Designing a minibinder against a nuclear transport factor 2 family protein

This site mixes large aromatic and aliphatic side chains with polar groups, spread over strands and loops. The chemical problem is to cover the nonpolar surfaces closely from a helical scaffold without stranding polar atoms away from water. The target is a nuclear transport factor 2 family protein from Micrococcales, possibly a single domain of it, and the binder has 78 residues. All structures and binding effects described here come from computation, not from laboratory measurement.

Target sequence: MTDQREQQAIKAIRAANTAVNTAMVEARIDKLKQLLADDFVLAHITGYEQPKAEWLEEIRTGQMAYHDIRERSVDVQVDGSRALLVARNHVNATIWGSKALWPLRMTTTLAEIDGVWKPTHSRATTF

Starting binder: SDYSKSGLTPLDIFRFQQSIYIVLMKHELNISPEQTFRETIAILKKYHGLTEEKEEKMKKILPMALKDVLEIIREGQQ

Co-folded model of the target and the binder:
Amino acid sequence: MTDQREQQAIKAIRAANTAVNTAMVEARIDKLKQLLADDFVLAHITGYEQPKAEWLEEIRTGQMAYHDIRERSVDVQVDGSRALLVARNHVNATIWGSKALWPLRMTTTLAEIDGVWKPTHSRATTF
Amino acid sequence: SDYSKSGLTPLDIFRFQQSIYIVLMKHELNISPEQTFRETIAILKKYHGLTEEKEEKMKKILPMALKDVLEIIREGQQ
Repeated sequence: MTDQREQQAIKAIRAANTAVNTAMVEARIDKLKQLLADDFVLAHITGYEQPKAEWLEEIRTGQMAYHDIRERSVDVQVDGSRALLVARNHVNATIWGSKALWPLRMTTTLAEIDGVWKPTHSRATTF
Repeated sequence: SDYSKSGLTPLDIFRFQQSIYIVLMKHELNISPEQTFRETIAILKKYHGLTEEKEEKMKKILPMALKDVLEIIREGQQ
């Protein structure tokens, strides 16, 4: 059933997003490595496209410490083995020593890789 | 804005702009460009080992970086 298959994909994509957020807050670097595509990139609000390894090192050292991520909305669109997830988050984080609430719209592309949905690119904008 | 002649890497520019954003938001935009720069440099020295050479390059591009960060803030308010 096309509708049931799409609903299963949406559920898996939402679970992948939740798992990434949880791993960010818990600073579980090995889990983040597993959850994110090998060539994952984070585009910051400045437009800098940060490679996966560089971003995970910032989390590992505490230079980017995520304390809490509260999702106000999450929208998912699936097209075959690709997906787009848009989350409007209030992110409590300490970035380079400054604790603040970041209102971030996270636009994430995901791919289904060997039956597992993994983020391949996330872009942060403010709202 | 074009930072290619600044002598700074894309990572340097990221750190500079993100630190400016942090300082501006901390002060709710009620801060002078000069004090914004001082606090930004303090962050970069403490967390990223900013050299004096890079600090001088950043001083030269401060007006451009500040304009870009203010645009980011303004766009988020739409």

The binder's first helix supplies most of the starting interface. Its P10 and L11 rest on target Y48, F14 lies against target H44, Y48, M64 and W96, and Q17 meets target T46. Binder R15 and Q18 touch target W96, while Y21 and I22 together cover target I45, I95 and W102. From the second helix, I43, Y47 and H48 gather around target W96, and from the third, I72 reaches target I45. Every mutation is made in the binder, on the best design so far.

The Q17→K/G76→S variant looks like a far worse binder than the starting design in the predictions. K17 only grazes target T46, where the glutamine packed. S76 settles against target T126, which the glycine hardly reached, and binder L11 picks up target E54. These gains evidently do not compensate, but this variant alone cannot divide the blame.

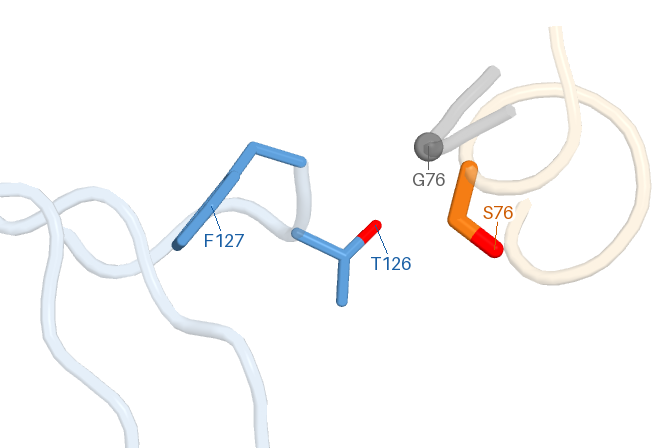
G76→S near target T126 and F127, with the old side chain in gray, the new one in orange and target residues in blue. The close-ups each come from a single predicted structure, whose polar contacts are dashed; the text follows the consensus of the predictions, so the two can differ.

If you make Q17→K by itself, predicted binding goes down. The lysine still packs on target T46, so the cost may come from replacing a neutral amide with a charge that prefers water. The drop is smaller than before, suggesting that G76→S adds harm alongside K17.

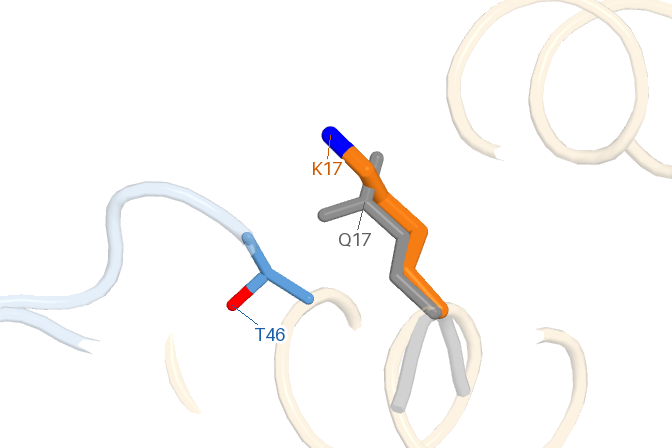
Q17→K beside target T46.

In simulations of the complex, the Q18→E/I22→S variant binds far less favorably than the starting design. E18 keeps target W96 and adds T46, but brings a negative charge up to an aromatic ring. S22 is too short to cover target I95 and W102 as isoleucine did. Either change could plausibly weaken this largely nonpolar patch.

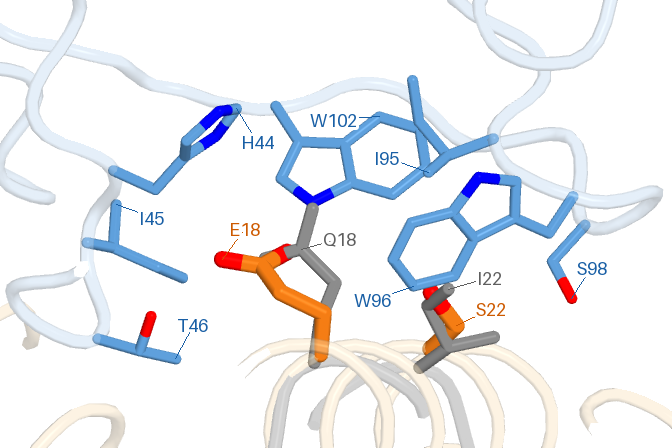
Q18→E/I22→S among target residues including T46, I95, W96 and W102.

The I22→M variant is predicted to be a better binder, and it becomes the best design so far. Methionine keeps target I95 and W102 and extends to W96 and S98, although binder I43 loses its contact with W96. A long, flexible, unbranched side chain probably follows this uneven surface more closely.

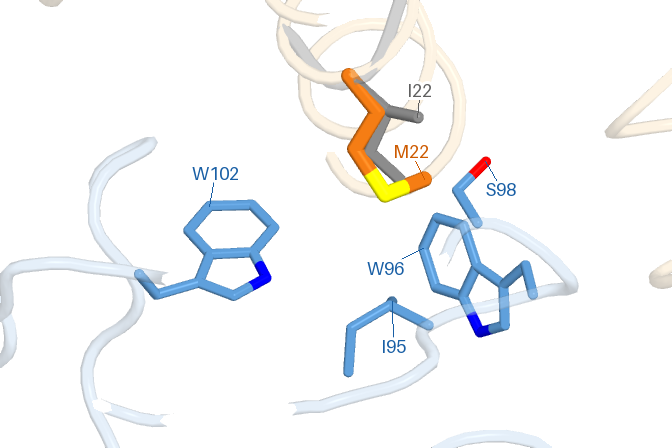
I22→M with target I95, W96, S98 and W102.

Make K59→R, and computed binding stays about where it was, so the mutation is not kept. Neither residue has a lasting contact with the target, and the swap preserves the charge at this third-helix position.

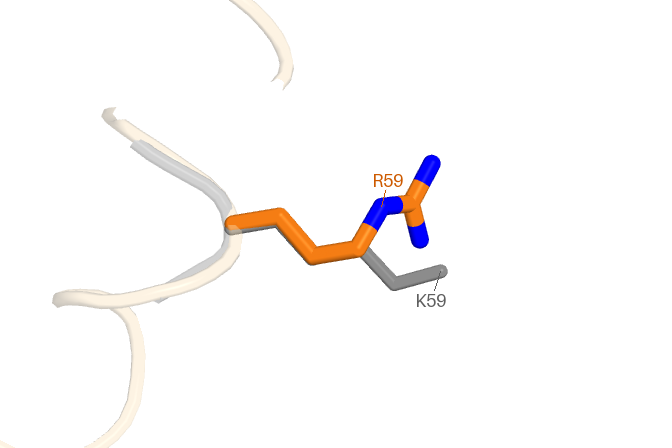
K59→R, with no target residue close enough to be drawn.

In the modelled complex, F14→Y binds far less favorably than the best design so far. The new hydroxyl allows a hydrogen bond to target H44, and binder I43 regains target W96, but the ring loses target T46 and M64. Accommodating a polar group seems to cost more in nonpolar packing than the hydrogen bond returns.

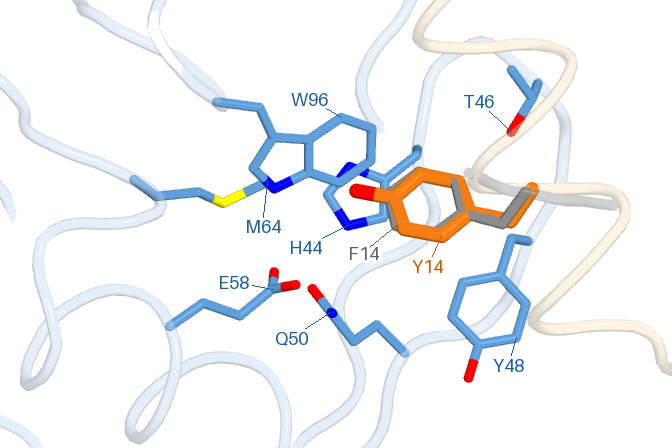
F14→Y among target residues including H44, T46, Y48, M64 and W96.

The M22→L variant comes out of the prediction as a far worse binder. Leucine retains target I95, S98 and W102 but misses W96, and binder F14 slips off target T46. Shape may matter as much as hydrophobicity here. Isoleucine also missed W96, however, so that lost contact may not explain the whole drop.

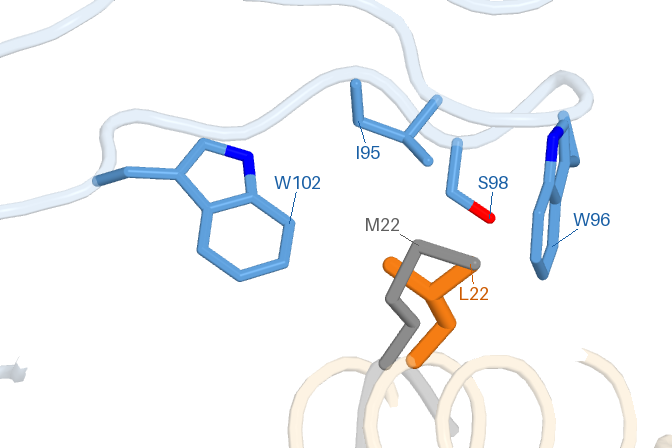
M22→L with target I95, W96, S98 and W102.

If you make S19→Y, expected binding falls sharply. The serine only brushes target W96, and with tyrosine the model cannot place the binder with confidence. There are no reliable new contacts to read, but a large ring may simply lack room here.

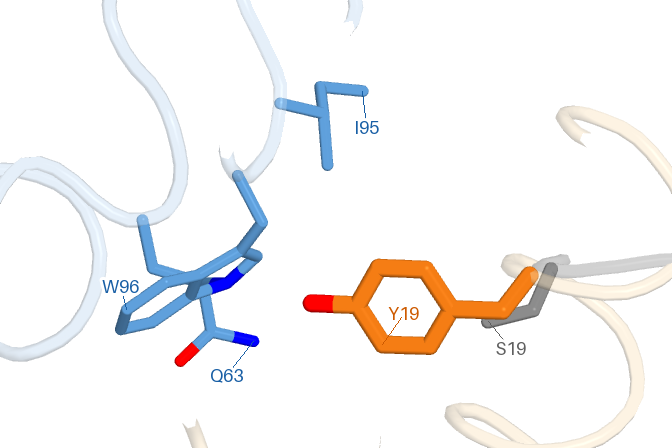
S19→Y near target Q63, I95 and W96.

In simulations, the Y47→L variant binds far less favorably than the best design so far. The tyrosine packs on target W96 and G97 and makes a backbone-mediated hydrogen bond with target Q63. Leucine yields no trustworthy arrangement of the complex, hinting that the tyrosine's reach and flat ring help seat the second helix.

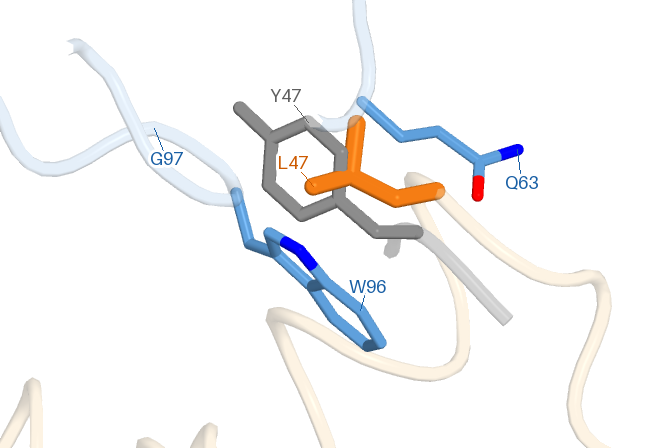
Y47→L near target Q63, W96 and G97.

The F14→E/M22→Q variant looks like a far worse binder in the model. E14 forms a hydrogen bond to target T46 but gives up M64 and W96. Q22 bonds to the backbone of target I95 but loses W96 and S98. Binder Y47 also gains a bond to the W96 backbone. The mutations cannot be separated, but together they suggest that hydrogen bonds are a poor exchange for this nonpolar coverage.

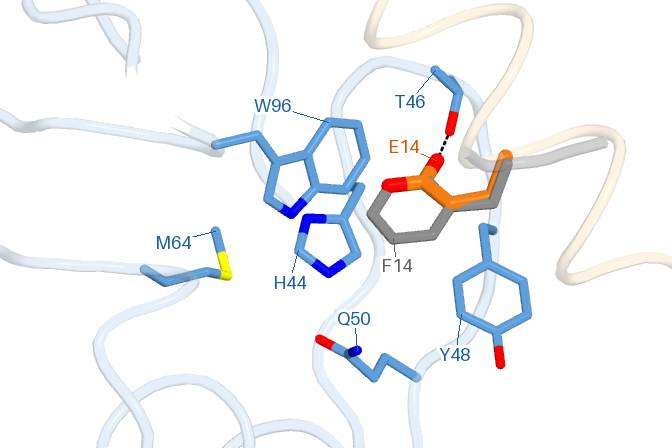
F14→E among target residues including H44, T46, Y48, M64 and W96.

With H48→Y in the binder, predicted binding drops steeply. Tyrosine keeps both packing and a hydrogen bond with target W96 and adds target Q63. Elsewhere, binder R15 forms a salt bridge with target E58, L11 meets target E54, and I43 returns to W96. Yet binder F14 and R15 both leave W96, and F14 loses target T46. The larger ring probably shifts how the first helix sits.

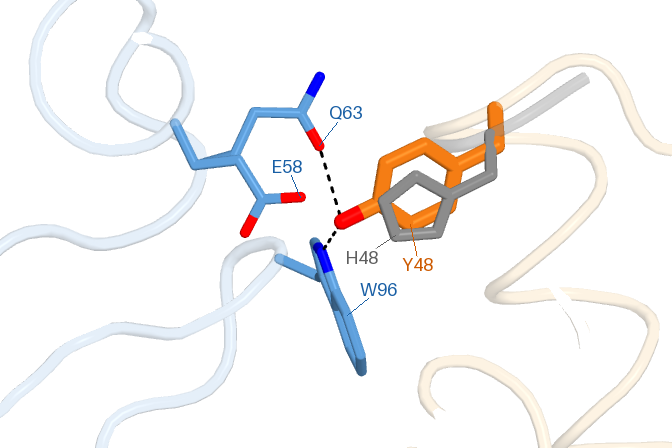
Binder H48→Y near target E58, Q63 and W96.

The simulated S19→I variant binds far less favorably than the best design so far. Isoleucine packs on target W96, and the salt bridge from binder R15 to target E58 appears again. However, binder F14 loses target T46, and Y47 loses its hydrogen bond with target Q63. As with tyrosine, extra bulk at position 19 seems to disturb the surrounding fit.

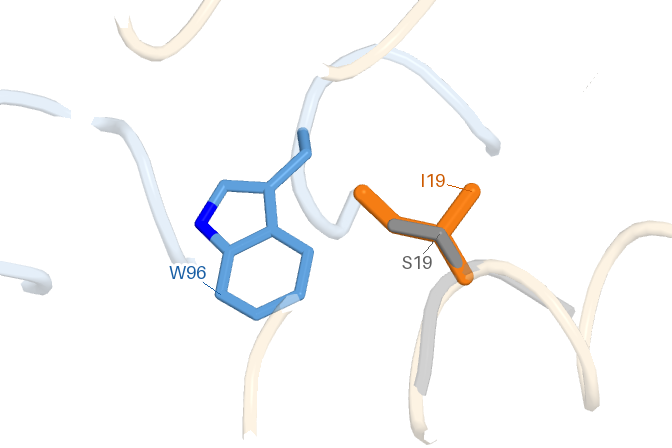
S19→I beside target W96.

The I72→P variant is predicted to be a far worse binder. The isoleucine rests on target I45, whereas the proline version has no dependable docked position. Proline lacks the backbone NH needed for helical hydrogen bonding, so damage to the third helix may matter as well as the missing side chain.

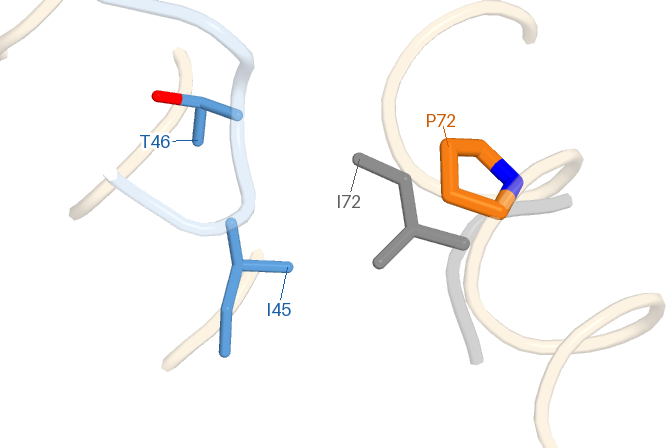
I72→P near target I45 and T46.

If you make Q18→L/E75→R, predicted binding goes up, and both mutations enter the best design so far. Where glutamine packed only on target W96, leucine also reaches I45, T46 and W102, and binder L11 gains target E54. Position 75 has no persistent target contact with either residue. Nonpolar filling by L18 is the likelier explanation, but neither mutation is tested alone, and the charge reversal could contribute.

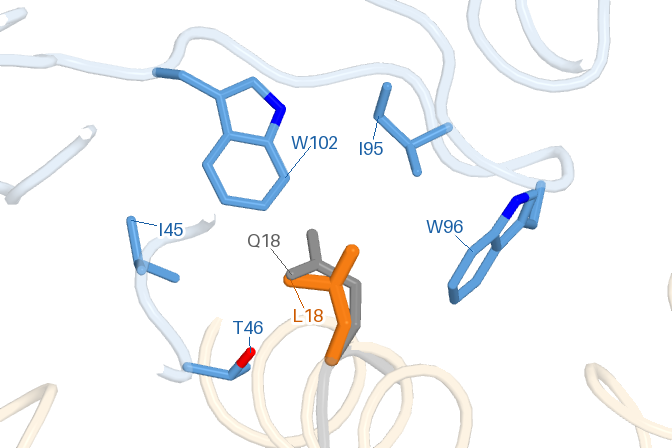
Q18→L with target I45, T46, I95, W96 and W102.

In the modelled complex, Y21→F/I72→W binds far less favorably than the best design so far. F21 keeps the tyrosine's contacts with target I45 and W102. W72 lies on target T46 instead of I45, and binder Q17 loses its own hold on T46. The tryptophan may be crowding out the glutamine, though removing the hydroxyl at position 21 could also carry a cost.

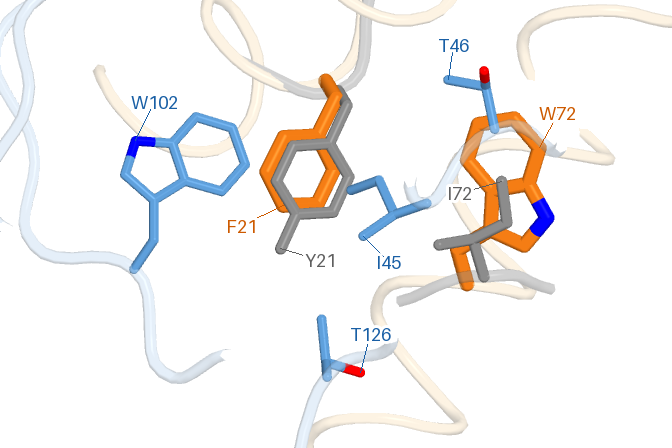
Y21→F/I72→W with target I45, T46, W102 and T126.

The M22→I/G76→S variant looks like neither a better nor a worse binder in the predictions, and it is not kept. I22 gives up target W96 and S98, while binder I43 recovers W96 and S76 packs on target T126. Methionine may matter less once L18 is present, or the serine may offset its loss in this setting. The contacts do not settle which.

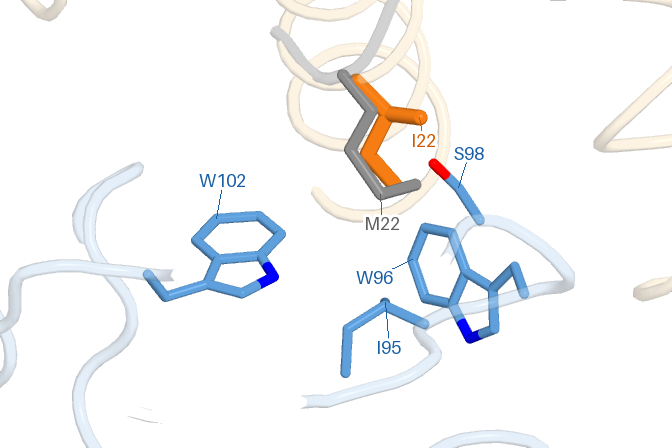
M22→I with target I95, W96, S98 and W102.

The best design overall carries Q18→L/I22→M/E75→R. It is predicted to bind far better than the starting design, and its interface is modelled with confidence.

Final binder: SDYSKSGLTPLDIFRFQLSIYMVLMKHELNISPEQTFRETIAILKKYHGLTEEKEEKMKKILPMALKDVLEIIRRGQQ

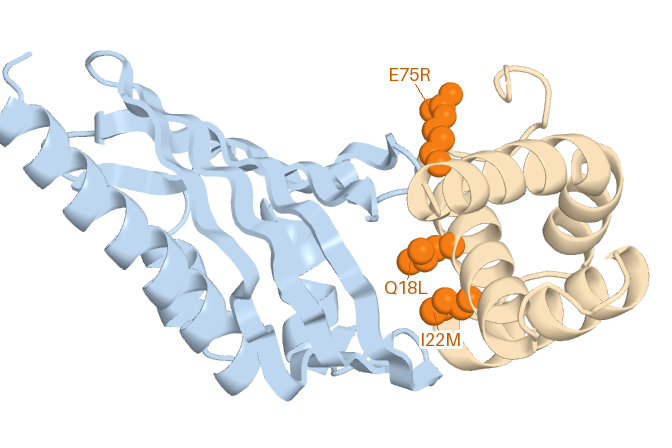
The final complex, with the target in pale blue, the binder in pale orange and side chains that differ from the start as orange spheres.

For this target, the predictions favor close nonpolar packing around W96 and its neighbors, supplied mainly by the binder's first helix. Binder position 14 does best with phenylalanine, spanning target H44, T46, Y48, M64 and W96. Leucine appears to suit position 18, with the caveat that it arrives together with R75. Position 22 favors methionine against target I95, W96, S98 and W102, though isoleucine holds level in a design with L18 and S76. Around this core, the predictions favor keeping binder Q17 neutral, S19 small, and Y47 and H48 in place beside target W96, with Y21 and I72 on target I45.

The predictions argue against polar replacements at binder position 14, lysine at 17, bulk at 19, leucine at 22 or 47, tyrosine at 48 and proline at 72. Polar residues at 18 and 22 and tryptophan at 72 also fare badly, though only in paired changes. A new hydrogen bond or salt bridge is no sign of better predicted binding when it comes at the expense of the existing packing.